# Side-chain replacements in a minibinder for a STAS domain-containing protein

The target is a STAS domain-containing protein.

Target sequence: MSFIAYSNDTHTVIEVDAPHFDAKTVPSFRQCIDGLDDSLNRCMLLDLTSVTFMDSSALGALMALRKTHQCDTICLITESVPVLQLLKVTKVDQLVTVYPDLEQAITAN

Starting binder: NMALGRRLDRLQRFAERHGERFYRALIRDLNVDLDDSPESDRAREAHQRTTRALHRILRQIKDVTQALA

The two are predicted to dock like this:
């Protein structure tokens, strides 16, 4: 199972337990998200610490959360250069906040 | 290899242009309602097209970068 999710009153955390988050894993991501109660989530924290590659299909699926679950805030946790470059080239770095670790993301939100 | 270097430069410029198109299509898609309207269909389809176009460019960049290594 590549996606582990948990939430509380203030955060939903999704951990991607795989080295790739791409078009092949998007259906599993959507299935994980469909199982969440979106009425309680104000901040979505996507932990990409283990992810070394991400493509634009996965990024589109992630951003669809703003529409389908009405997330106010999406935070990404990553230090991966390929992932950071994808965010820059797609301009999605202007729509989300990136933190180097989960503790910083939780503290700031 | 100078030929591969020039190809990489072109692909990076294409990626920047298509990344901007992806961003604009993403913003449009986020701003339409989740329904079966023609407007919602057009926004989703435009976003899918830009996503696929950008994916092809990024794959070519990966291939050329590996060939230069």
């Amino acid at each position: 199972m590549s996606f582990i999710a948990y939430s509380n009153d203030t955060h939903t955390v999704i951990e991607v337990d795989a080295p790739h988050f791409d078009a092949k894993t998007v259906p599993s991501f959507r299935q994980c998200i469909d199982g969440l109660d979106d009425s309680l989530n104000r901040c979505m924290l996507l932990d990409l610490t283990s992810v070394t590659f991400m493509d634009s299909s996965a990024l589109g699926a992630l951003m669809a959360l703003r529409k389908t679950h009405q997330c106010d805030t999406i935070c990404l946790i990553t230090e991966s250069v390929p992932v950071l470059q994808l965010l820059k080239v797609t301009k999605v770095d202007q729509l989300v906040t990136v933190y180097p670790d989960l503790e910083q993301a939780i503290t700031a939100n | 290899n100078m030929a591969l270097g020039r190809r990489l430069d072109r692909l990076q410029r294409f990626a920047e242009r298509h990344g901007e198109r992806f961003y604009r299509a993403l913003i449009r898609d986020l701003n339409v309602d989740l329904d079966d309207s023609p407007e919602s269909d057009r926004a989703r389809e435009a976003h899918q097209r830009t996503t696929r176009a950008l994916h092809r460019i990024l794959r070519q960049i990966k291939d050329v970068t590996q060939a230069l290594a």

Every structure and binding outcome here is a computed prediction, not a measurement.

## Round 1: F22W

Phe22, in the binder's first helix, rests against target Thr90 and is replaced with tryptophan. In essence, F22W pushes predicted binding downward. No reliable bound arrangement emerges, so the larger ring may be hard to accommodate in this particular sequence. The starting binder remains the working design.

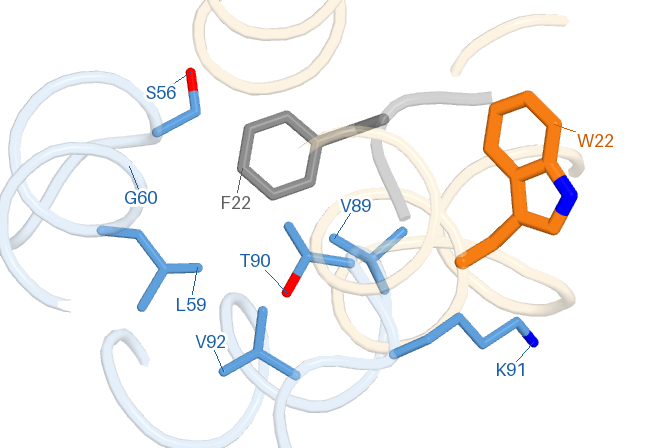
F22W overlaid on the earlier pose, with the old side chain gray, the new one orange, and target residues including Leu59, Thr90 and Val92 blue. Throughout, dashed lines are the polar contacts of just the one model drawn; some don't hold up in repeat predictions, and the text doesn't count them.

## Round 2: V32L

Val32, in the binder's loop, makes a backbone hydrogen bond with target Lys67. The predicted affinity of the V32L variant comes out behind that of the working design. Its placement is uncertain, but leucine may favor a different loop shape than beta-branched valine does. Val32 stays.

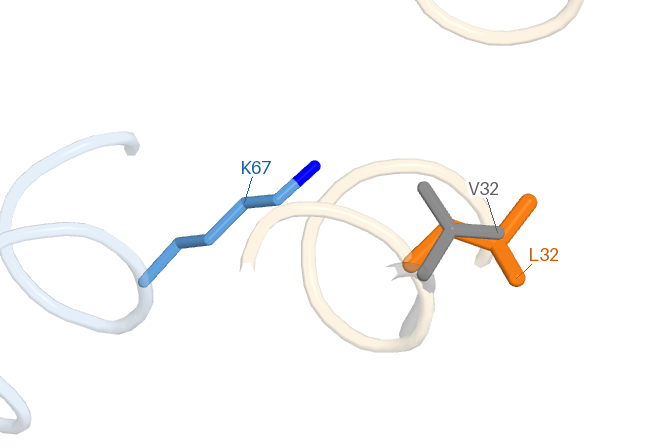
V32L overlaid on the earlier pose, beside target Lys67.

## Round 3: K62H

Lys62, in the binder's second helix, has no lasting contact with the target. If the binder undergoes K62H, the complex is expected to form more readily. His62 also lacks a consistent partner, although binder Phe22 now meets target Ser56. The contacts offer no clear explanation. K62H is carried forward.

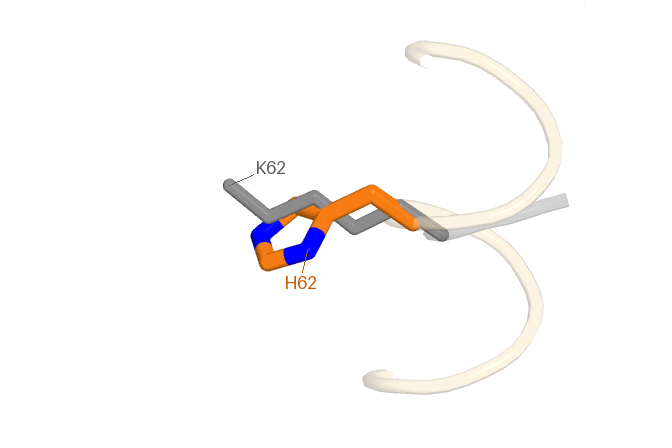
K62H, with no target residue near enough to show.

## Round 4: E20R and L26Y

In the first helix, binder Glu20 lies against target Lys91, and binder Leu26 against target Met63. Relative to the working design, E20R with L26Y greatly weakens the modeled association. The binder cannot be placed reliably. Arginine may repel Lys91, or tyrosine may crowd Met63, but the effects cannot be separated. Neither is kept.

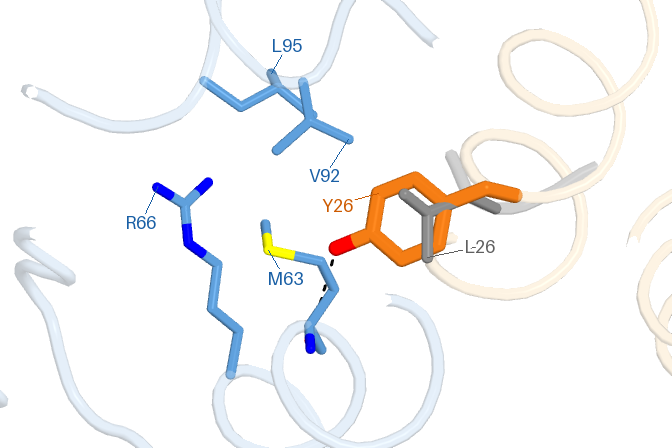
L26Y with target Met63, Arg66, Val92 and Leu95.

## Round 5: L26I and V32M

These replacements alter binder Leu26, which touches target Met63, and binder Val32, which bonds to target Lys67. Predicted affinity is compromised by L26I with V32M. Both contacts survive and binder His55 gains one with target Phe53, but binder Leu34 loses its packing against target Lys67 and Thr68. A shifted loop may be the cost, and the pair is dropped.

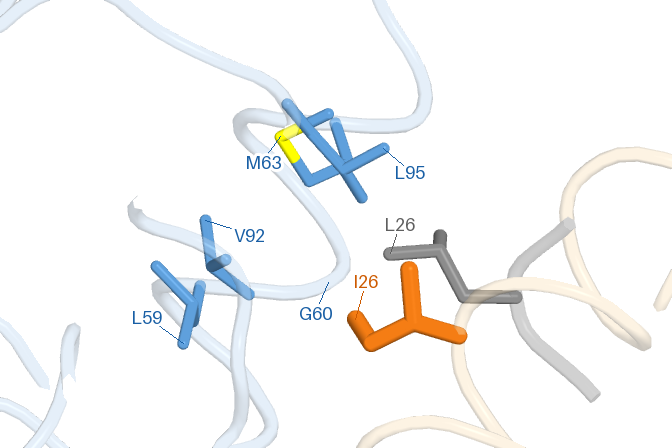
L26I among target Leu59, Met63, Val92 and Leu95.

## Round 6: L34I and L54N

The binder's loop residue Leu34 leans on target Lys67 and Thr68, while its second-helix Leu54 meets target Ser56. Together, L34I and L54N push predicted binding sharply downward, leaving no dependable structure of the complex. Isoleucine's branching may disturb the loop, or polar asparagine may sacrifice useful packing. Both leucines stay.

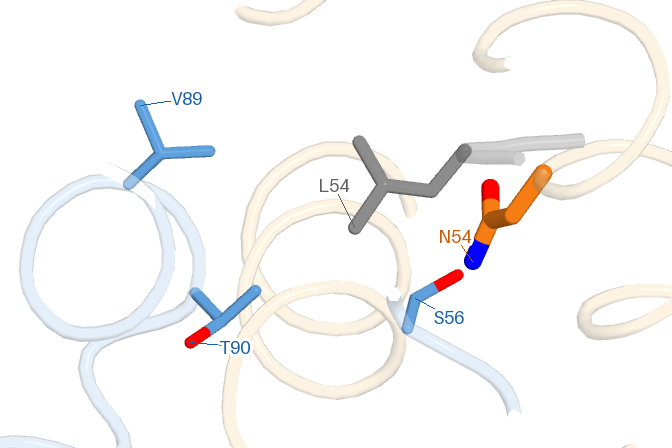
L54N overlaid on the earlier pose, near target Ser56, Val89 and Thr90.

## Round 7: V32E and H55L

Binder Val32 has its backbone bond to target Lys67, and binder His55, in the second helix, hydrogen-bonds to target Asp55. Set against the working design, the V32E and H55L variant comes out far behind in computed affinity. Its geometry is unresolved. A charge in the loop or a poorly fitting leucine could be responsible, and both are discarded.

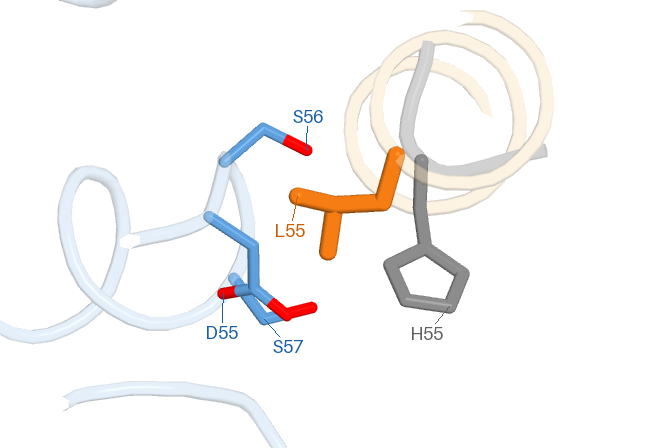
H55L overlaid on the earlier pose, beside target Asp55, Ser56 and Ser57.

## Round 8: D33P

Asp33, in the binder's loop, only grazes target Lys67. With D33P, the complex is predicted to form far more readily. Proline touches Lys67 just as lightly, so direct contact does not explain the gain. Its ring restricts backbone rotation and may hold the loop in a shape suited to binding. Pro33 joins the working design.

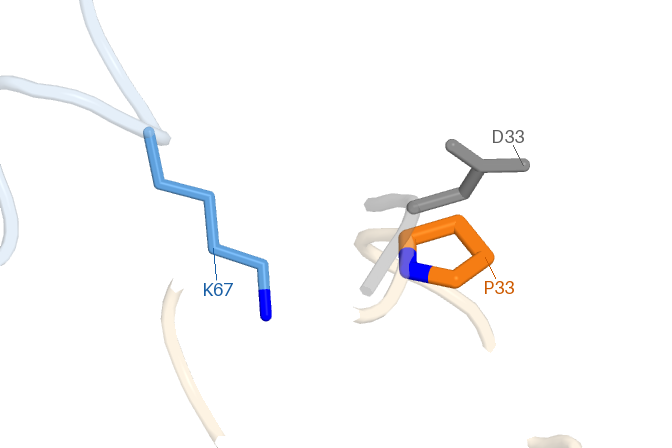
D33P next to target Lys67.

## Round 9: I27W and L34Y

Binder Ile27, in the first helix, contacts target Leu95, and binder Leu34 lies against target Lys67 and Thr68. Relative to the working design, I27W with L34Y severely weakens the predicted association. No trustworthy pose results, perhaps because one or both aromatic rings need more room than these sites offer. Neither is retained.

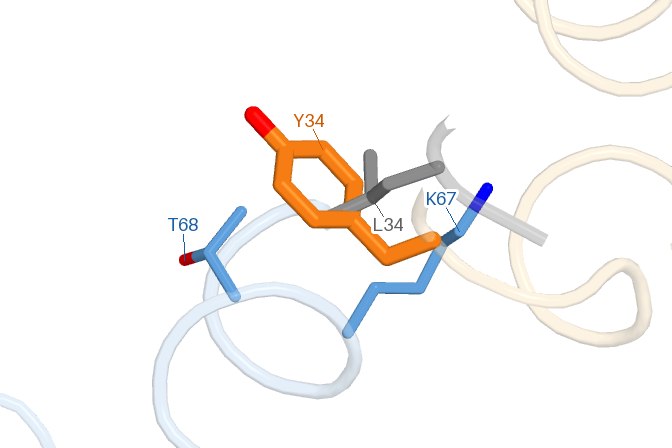
L34Y beside target Lys67 and Thr68.

## Round 10: E20G

This replacement removes the side chain of binder Glu20, which rests on target Lys91. Predicted affinity for E20G is essentially unaltered. Glycine merely brushes target Val89 and Lys91, suggesting that the glutamate's packing contributes little. The working design keeps Glu20.

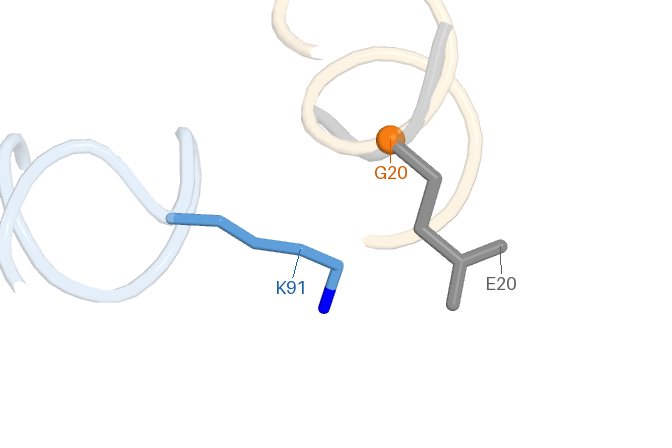
E20G near target Lys91.

## Round 11: L30E and T51Q

The binder's first-helix Leu30 skims target Met63, Ala64, Arg66 and Lys67. Its second-helix Thr51 sits against target Ser56 and Ser57, with a backbone hydrogen bond to Ser56. Overall, L30E and T51Q push modeled binding downward.

Glu30 forms a salt bridge with target Arg66, and Gln51 holds Ser56 but loses Ser57. Binder Ile27 also leaves target Leu95, and binder Asp29 loses its salt bridge to target Lys67. These losses seem to outweigh the new charge pair, and the variant is set aside.

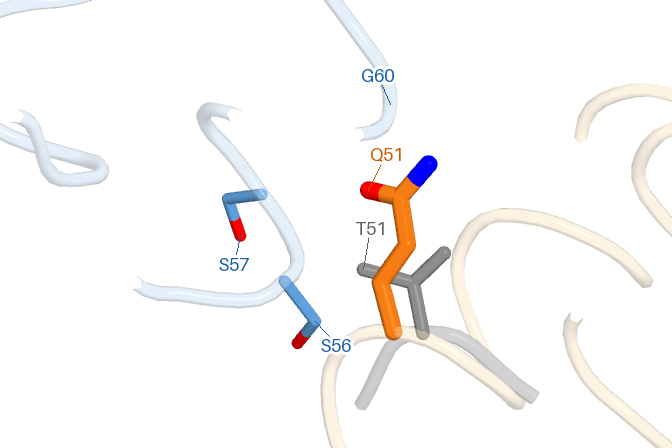
T51Q with target Ser56, Ser57 and Gly60.

## Round 12: F22W and T51N

Binder Phe22 touches target Thr90, and binder Thr51 engages target Ser56 and Ser57. The predicted affinity of the F22W and T51N variant comes out ahead of the working design's.

Trp22 spreads across target Leu59, Gly60, Thr90 and Val92, while Asn51 hydrogen-bonds to both serines. Glycine has no side chain, so Gly60 plausibly leaves space for the broad indole. The contrast with round 1 could reflect Asn51, Pro33 or His62 in the binder. Both replacements are carried forward.

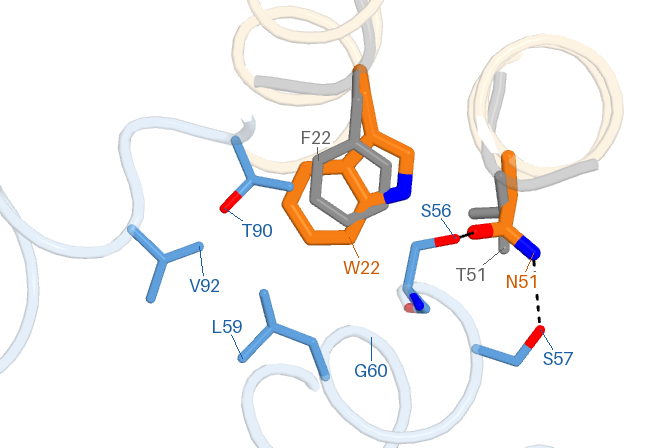
F22W and T51N with target Ser56, Ser57, Leu59, Gly60, Thr90 and Val92.

## Round 13: W22F

Binder Trp22, covering that patch around target Gly60, returns to phenylalanine while Asn51 stays. If the binder undergoes W22F, the complex is expected to form less readily.

Phe22 reaches only target Ser56 and Thr90. Binder Tyr23 and Asn51 gain hydrogen bonds to target Gln94 and the Ser57 backbone, respectively, while binder Pro33 loses a backbone bond to target Lys67. This isolates a benefit of tryptophan in this background, probably its wider packing. Trp22 stays.

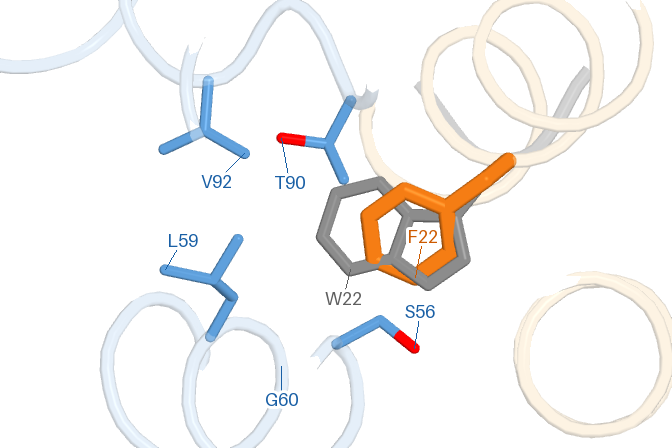
W22F among target Ser56, Leu59, Gly60, Thr90 and Val92.

## Round 14: F14A

Phe14, in the binder's first helix, has no persistent partner on the target. Relative to the working design, F14A leaves the computed association about the same. Alanine finds no partner either, so the ring appears unimportant to the interface. Phe14 remains.

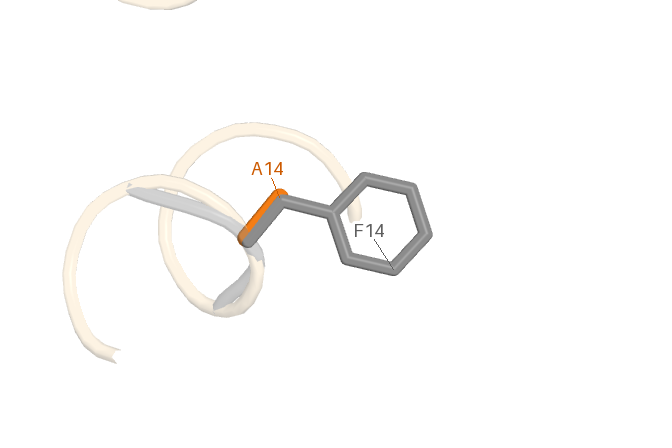
F14A, with no target residue within drawing range.

## Round 15: G5R

Binder Gly5, early in the first helix, makes no regular contact with the target. Expected affinity for G5R is about unchanged. Arginine also stays unengaged, probably because the site is too distant for its charge to matter. The replacement is not adopted.

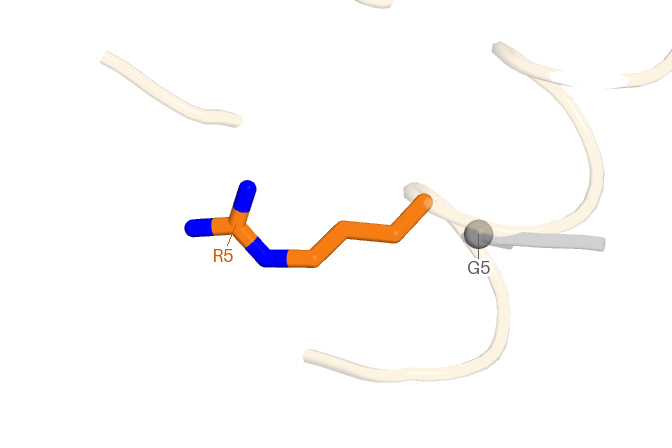
G5R, with no target residue close enough to appear.

## Round 16: W22H and N51L

Binder Trp22 covers target Leu59, Gly60, Thr90 and Val92, and binder Asn51 bonds to target Ser56 and Ser57. Together, W22H and N51L push predicted binding steeply downward. No convincing pose emerges. Histidine offers less nonpolar surface and leucine's side chain cannot hydrogen-bond, so either could contribute. Both are dropped.

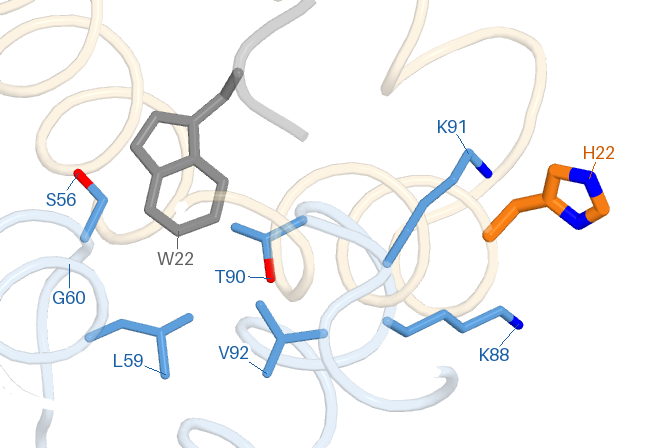
W22H overlaid on the earlier pose, near target Leu59, Gly60, Thr90 and Val92.

## Round 17: N51T and H55A

Binder Asn51 bonds to target Ser56 and Ser57, while binder His55 now only brushes target Asp55 and Ser56. Set against the working design, the N51T and H55A variant comes out ahead in predicted affinity.

Thr51 packs against both serines and Ala55 against target Asp55, and each makes a backbone hydrogen bond with Ser56. Binder Leu54 gains contact with target Ser56, and binder Leu58 with target Phe53 and Asp55. Meanwhile, binder Ile27 loses target Leu95, and binder Pro33 loses its backbone bond to target Lys67. The smaller side chains may let the second helix settle closer, though neither can be credited alone. Both are kept.

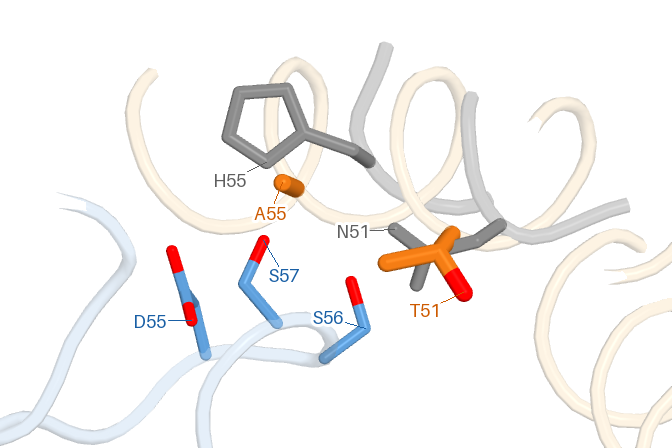
N51T and H55A beside target Asp55, Ser56 and Ser57.

## The resulting design

The round 17 design is the best overall and is predicted to bind far better than the start, in a confidently modeled complex. It differs from the start by F22W, D33P, H55A and K62H.

Final sequence: NMALGRRLDRLQRFAERHGERWYRALIRDLNVPLDDSPESDRAREAHQRTTRALARILRQIHDVTQALA

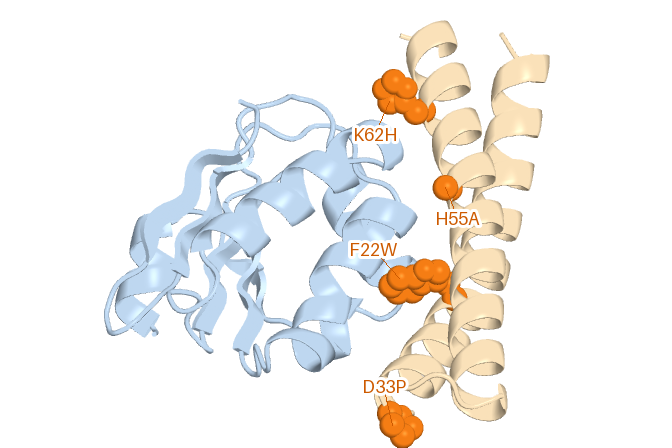
The whole final complex, with the target pale blue, the binder pale orange, and side chains that differ from the start as orange spheres.

## What this target wants from a binder

On the binder's first helix, the predictions favor broad nonpolar packing. Trp22 covers target Ser56, Leu59, Gly60, Thr90 and Val92, although its advantage depends on the rest of the binder. Beside it, Tyr23 lies on target Thr90, Lys91 and Leu95, and binder Leu26 meets target Met63.

In the loop, they favor proline at position 33, flanked by Val32 and Leu34. Binder Asp29 and Val32 make backbone hydrogen bonds with target Lys67, while binder Leu34 rests on target Lys67 and Thr68.

On the second helix, they favor compact Thr51 and Ala55, together with Leu54, against the target stretch from Asp55 to Ser57. Binder Leu58, Arg59 and His62 gather on target Phe53, and Arg59 forms a salt bridge with target Asp22.

The predictions disfavor leucine at binder position 32. They also disfavor variants with aromatics at 26, 27 or 34, glutamate at 30 or 32, histidine at 22, leucine at 51 or 55, or asparagine at 54, though these warnings all come from paired replacements. The single replacements at binder positions 5, 14 and 20 make little predicted difference.